Scientist: The target is R-phycoerythrin subunit beta (cpeB) from Prochlorococcus marinus subsp. pastoris: MTVSKSNQILSNDRDLENISNKNIEDIKEFINTANSRLDAIDSITNNSHAIAADAVTAMICENQDSVNTKISLDTTNKMSVCLRDGEIILRIVSYLLISDDESVLSKNCLKDLKNTYLALGVPLKNAIRVFELMRDATISDLKSTVNSMKGEKEFLSDLISNTEFQFERIINLLR

The starting binder is a nanobody, numbered sequentially: QLQLVESGGGLVQPGGSLRLSCEASGSTFSSYTMAWYRQAPGKQRELVAWINLEGDTFYADSVKGRFTISRDNAKNTVYLQMNSLRPEDTAIYYCAAVTWEGWESFEHWGKGTPVTVSS

Predicted starting complex, target first:
Amino acid sequence: MTVSKSNQILSNDRDLENISNKNIEDIKEFINTANSRLDAIDSITNNSHAIAADAVTAMICENQDSVNTKISLDTTNKMSVCLRDGEIILRIVSYLLISDDESVLSKNCLKDLKNTYLALGVPLKNAIRVFELMRDATISDLKSTVNSMKGEKEFLSDLISNTEFQFERIINLLR
Amino acid sequence: QLQLVESGGGLVQPGGSLRLSCEASGSTFSSYTMAWYRQAPGKQRELVAWINLEGDTFYADSVKGRFTISRDNAKNTVYLQMNSLRPEDTAIYYCAAVTWEGWESFEHWGKGTPVTVSS
């Protein structure tokens, strides 16, 4: 839901002396689109643990070419940090998809992530790969949720593009 | 405890095809990411492909376009369709199941099925 888009609609029609049916239809469409976006984004939040856990598991598979022993306790501790942060990042992305307001995305909240991972010995390459896997899984979840909705789904392309944009911003903080 | 049994390996000519199967017994197959690894003699085991619960897949560069991983949760089975086989695909192929539960990762391994590609 974008506050600036609703303001733009009202601003563009402010000079009209009568409220038109077109303005009412535009407001109804905005509300219906917002409700559909909220339902799709709610699915991301509800699935956030599974999305993050699957991403960490996949990254582990990709980085253990000689897997013939249990993953060490040290590796488990490092990857649990990525799992916890991945869930937080999914909640932040969900909020950004709703608000379009970048003020909630404080670089102070995320700018320490790189330094924290370096201090804990989490390889940044592995963390970036986890976030890439989460991005792809989030888009798959959005497609699945929106495809179960009846009617026109024009907002799906915009939702996917915005999701990719938000993840790329977060991933670039680790680069 | 999850147990994995691979099958479908054998001798095949270059350019041929094989389909590997890995049947899981025990609970919770649907909660695991399934993977195929291979180990040629004298070499380290390497990842071939993985498939997660949602059906997302990954392939090593050396097998992209030739191999296809799939899963059938109703049969607790993961497959590796191997096409256009080359002599460098000769290896023992291992099925693995990996999951992340709480603060711990869990992995299970099959005993392997040999694949030989030679004329």

How does it sit?

Colleague: All structures and outcomes here are computed, not measured. The nanobody covers a mostly helical surface. Its CDR3 residue W100 nestles among target V56, I60, T76, M79, S80 and L83. In CDR2, W50 hydrogen-bonds to target E62, and E54 lies near the like-charged target D54. Framework Y37 hydrogen-bonds to the backbone of target C61.

Scientist: Is F58E/W100F predicted to outperform the start?

Colleague: No, it underperforms badly. Binder F58 lay against target E62 and W100 filled a largely nonpolar patch, but the variant has no reliable placement. Charge repulsion at 58 or the smaller ring at 100 could be responsible.

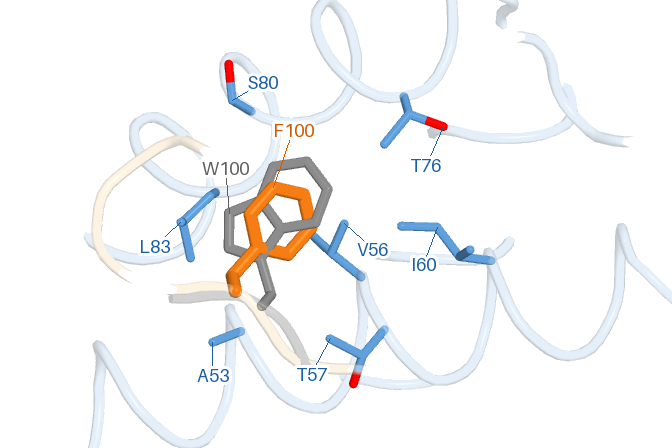
W100F, with the old side chain gray, the new one orange, and target residues including V56, I60 and L83 blue. These views use one predicted model apiece and draw its polar contacts as dashes; the text goes by what most predictions agree on, which may be fewer bonds.

Scientist: Does T33Q/W103F improve binding?

Colleague: No, a large regression is predicted. T33 in CDR1 rested on target T57, and binder W103 on target S80. The new arrangement is too uncertain for contacts to explain the loss.

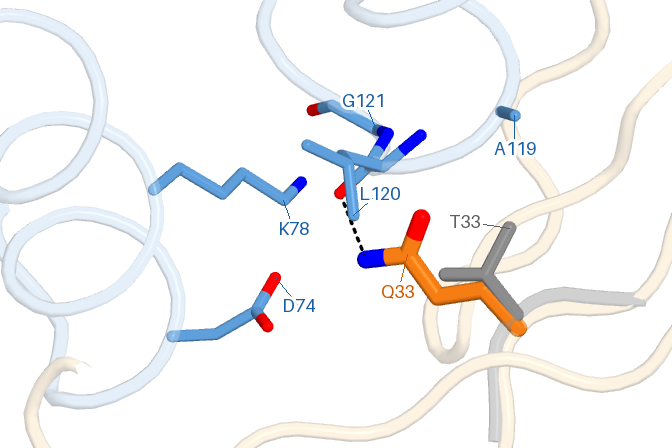
T33Q, with the old binder overlaid on the new pose, near target D74, K78 and L120.

Scientist: Weaker or stronger with L53T/W103Y?

Colleague: Stronger in the prediction, and it becomes the working design. L53 in CDR2 only grazed target D54, whereas threonine packs against it and hydrogen-bonds to it. Binder Y103 trades target S80 for L83 and R84, and hydrogen-bonds to target E87. Both new hydroxyls find acidic partners, so either may help.

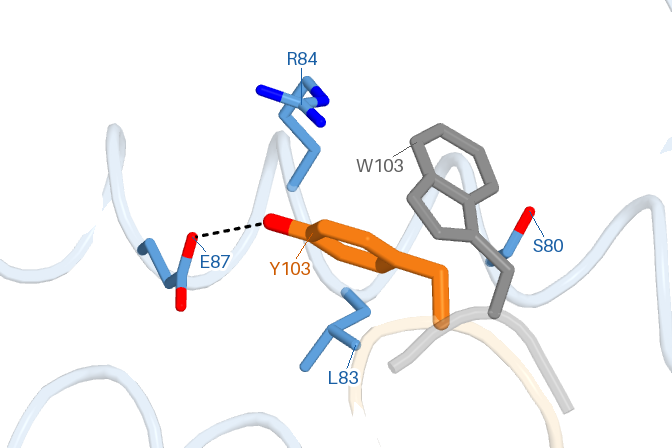
W103Y beside target S80, L83, R84 and E87.

Scientist: Is T53L/V98L expected to beat the working design?

Colleague: No, it does worse, and sits differently. Binder 53 loses its hydrogen bond to target D54. V98 in CDR3 touched target T57 and C61, while leucine lands on target L118 and A119. The lost bond or the added bulk may unsettle the original fit.

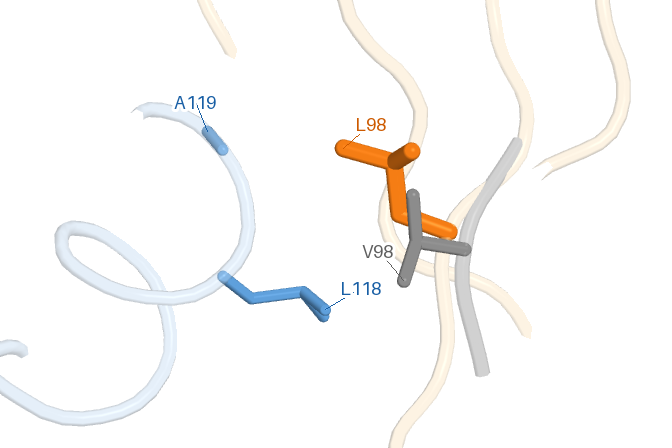
V98L, with the old binder overlaid on the new pose, near target L118 and A119.

Scientist: Is T53L/Y103S an improvement?

Colleague: No, predicted binding falls sharply, with no dependable pose. Leucine cannot make threonine's side-chain bond to target D54, and serine is probably too short to replace tyrosine against target L83, R84 and E87.

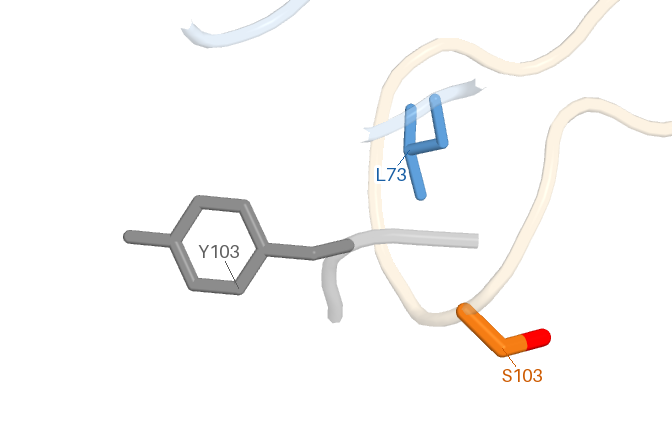
Y103S, with the old binder overlaid on the new pose, near target L73.

Scientist: Weaker or stronger with A35R/D56H/F58N?

Colleague: Much weaker, as modelled. Binder A35 brushed target C61, D56 hydrogen-bonded to target S140, and F58 leaned on target E62. Arginine may be too large for alanine's space, but without a trustworthy pose that is conjecture.

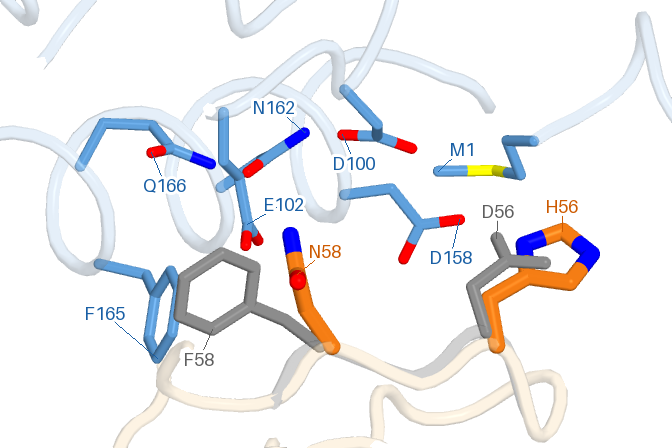
F58N and D56H, with the old binder overlaid on the new pose, near target D100, E102 and F165.

Scientist: Does N52V/D56L/F58N outperform the working design?

Colleague: Yes, by a wide predicted margin, and these CDR2 edits carry forward. V52 keeps asparagine's contact with target D54. L56 exchanges the bond to target S140 for packing on target D136 and A137, and N58 hydrogen-bonds to target E62, a natural partner for an amide. Binder T33 also gains a bond to target T57, and binder E54 loses its like-charge encounter with target D54. F58N appeared in the previous round too, so its companions evidently matter.

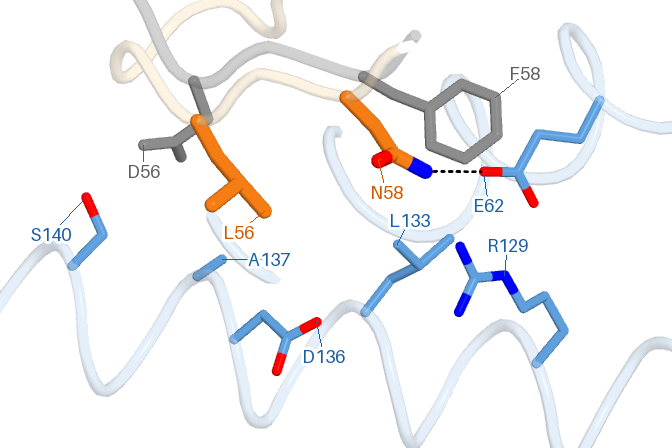
D56L and F58N among target E62, L133, D136, A137 and S140.

Scientist: Does E107L improve binding?

Colleague: No, it is predicted to be neither better nor worse, so E107 stays. This CDR3 glutamate skimmed target I60 and I71, and leucine settles against target Q64 and I71. Binder W100 meanwhile loses target I60 and T76, so gains and losses may cancel.

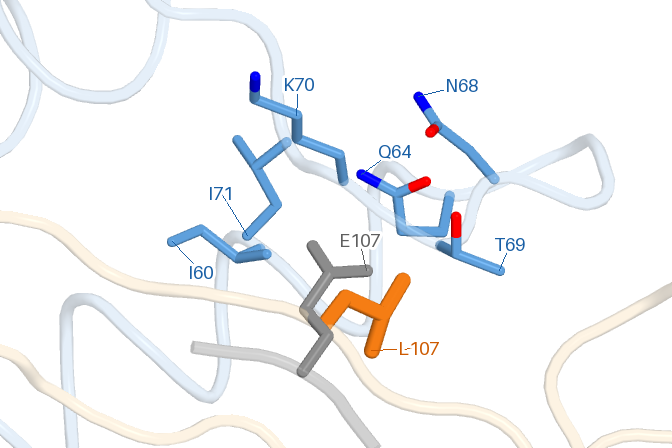
E107L near target I60, Q64 and I71.

Scientist: Weaker or stronger with T53N/S105F?

Colleague: Neither, by the prediction, and the working design stands. S105 in CDR3 scarcely reached target I60, I71 and T76, and phenylalanine packs against them. But binder N53 loses threonine's hydrogen bonds to target D54, which plausibly offsets that packing.

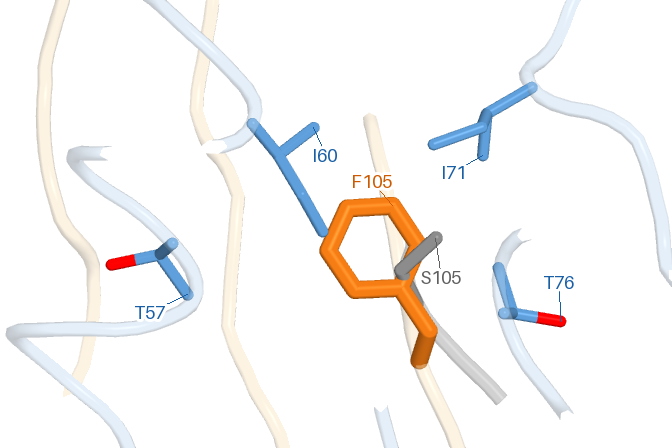
S105F near target T57, I60, I71 and T76.

Scientist: Is E54R/S105V expected to do better?

Colleague: No, it is on par and is not kept. Binder R54 retains contact with target A50, adds target N47, and forms a salt bridge with target D141. Binder V105 meets target I60 and T76 more fully than serine. However, binder N58 loses its bond to target E62, perhaps balancing the gains.

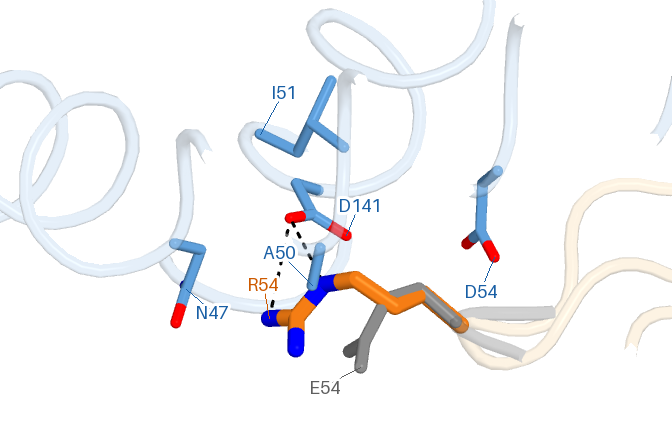
E54R near target N47, A50, D54 and D141.

Scientist: Is T53F/N58F an improvement?

Colleague: No, a large predicted regression, with a shifted pose. Binder F53 abandons target D54 for S140, and F58 touches target E62 without hydrogen-bonding. Binder Y37 also loses its bond to target C61. Nonpolar rings seem poor replacements for the donors facing those acids.

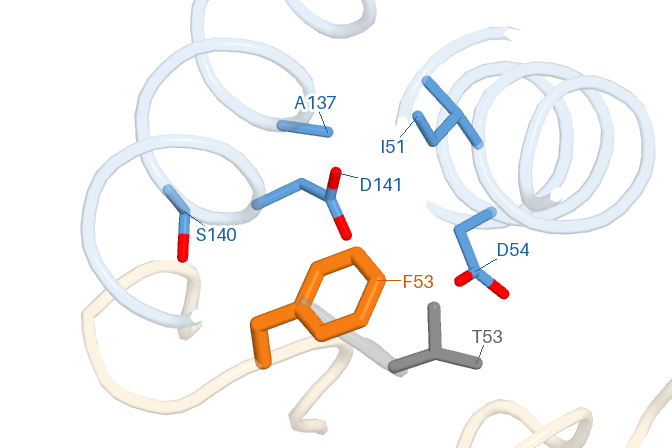
T53F, with the old binder overlaid on the new pose, near target D54, A137 and S140.

Scientist: Weaker or stronger with E54L/S105L?

Colleague: Stronger, as computed, and it becomes the working design. Binder L54 extends its packing from target A50 to N47 and I51, and keeps its backbone bond to target D54. Binder L105 lies against target I60, I71 and T76, where serine hardly reached. Leucine probably suits both partly nonpolar patches, though the contributions cannot be separated.

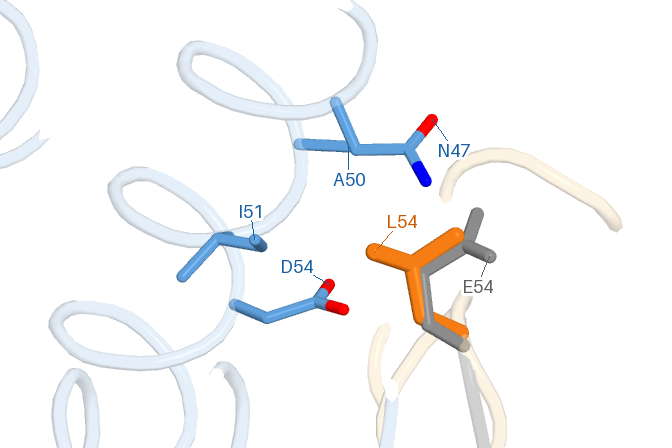
E54L beside target N47, A50, I51 and D54.

Scientist: Does Y103H/E107V outperform that design?

Colleague: No, predicted binding is about level, so neither edit stays. Binder Y103 by now only grazes target T76 and S80, as does histidine. Binder V107 keeps contact with target I71 but loses glutamate's hydrogen bonds to target Q64 and the I71 backbone. Those bonds may be dispensable, or new packing elsewhere may compensate.

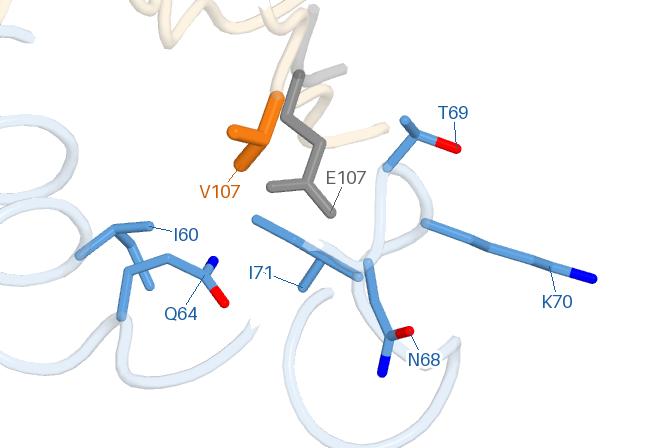
E107V near target I60, Q64 and I71.

Scientist: Does V52K/V98L/E104D improve binding?

Colleague: No, the prediction is far worse. Binder K52 still touches target D54, L98 still touches target T57 and C61, and D104 loses only a faint contact with target T76. Binder T33 switches its hydrogen bond from target T57 to D54. Crowding is possible, but these contacts do not explain so large a drop.

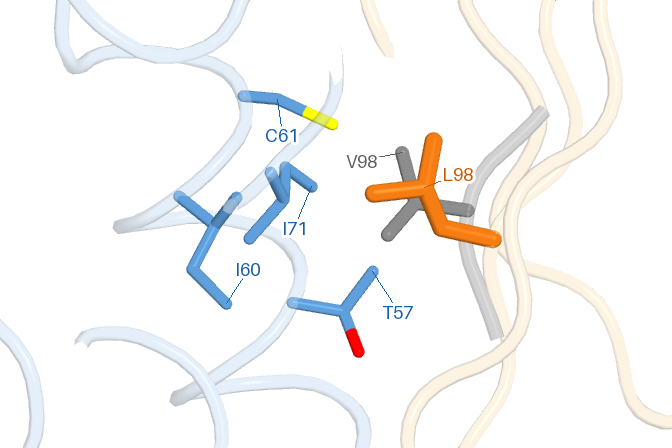
V98L near target T57, I60, C61 and I71.

Scientist: Which design ranks best overall?

Colleague: The one carrying N52V/L53T/E54L/D56L/F58N/W103Y/S105L, predicted to bind far better than the start, with a confidently modelled interface: QLQLVESGGGLVQPGGSLRLSCEASGSTFSSYTMAWYRQAPGKQRELVAWIVTLGLTNYADSVKGRFTISRDNAKNTVYLQMNSLRPEDTAIYYCAAVTWEGYELFEHWGKGTPVTVSS

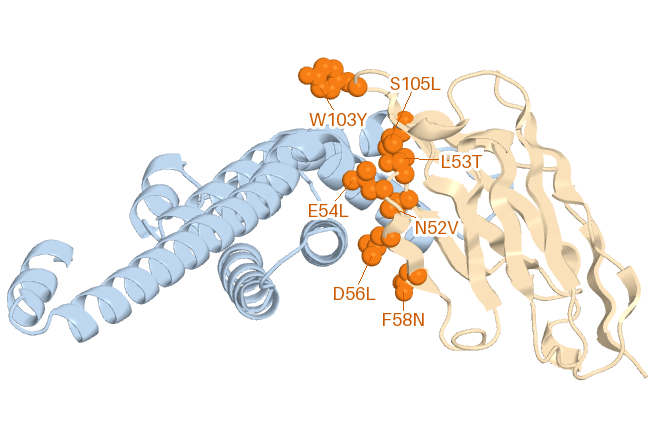
The whole final complex, with the target pale blue, the binder pale orange, and side chains that differ from the start as orange spheres.

Scientist: What does this target want from a binder?

Colleague: The predictions favor hydrogen-bond donors facing its acids: binder T53 at target D54, and binder W50 and N58 at target E62. Around them they favor nonpolar packing, with binder L54 on target A50 and I51, L56 on target D136 and A137, and L105 on target I60 and I71. Binder W100 covers target V56, M79 and L83, while binder T33, Y37 and V98 hold the stretch from target T57 to C61. Binder 107 tolerates either glutamate or an aliphatic side chain.

They argue against leucine or phenylalanine at binder 53, enlarging V52 or V98, shrinking W100, and placing an acid opposite target E62. Those warnings come from combined edits, so each remains an inference.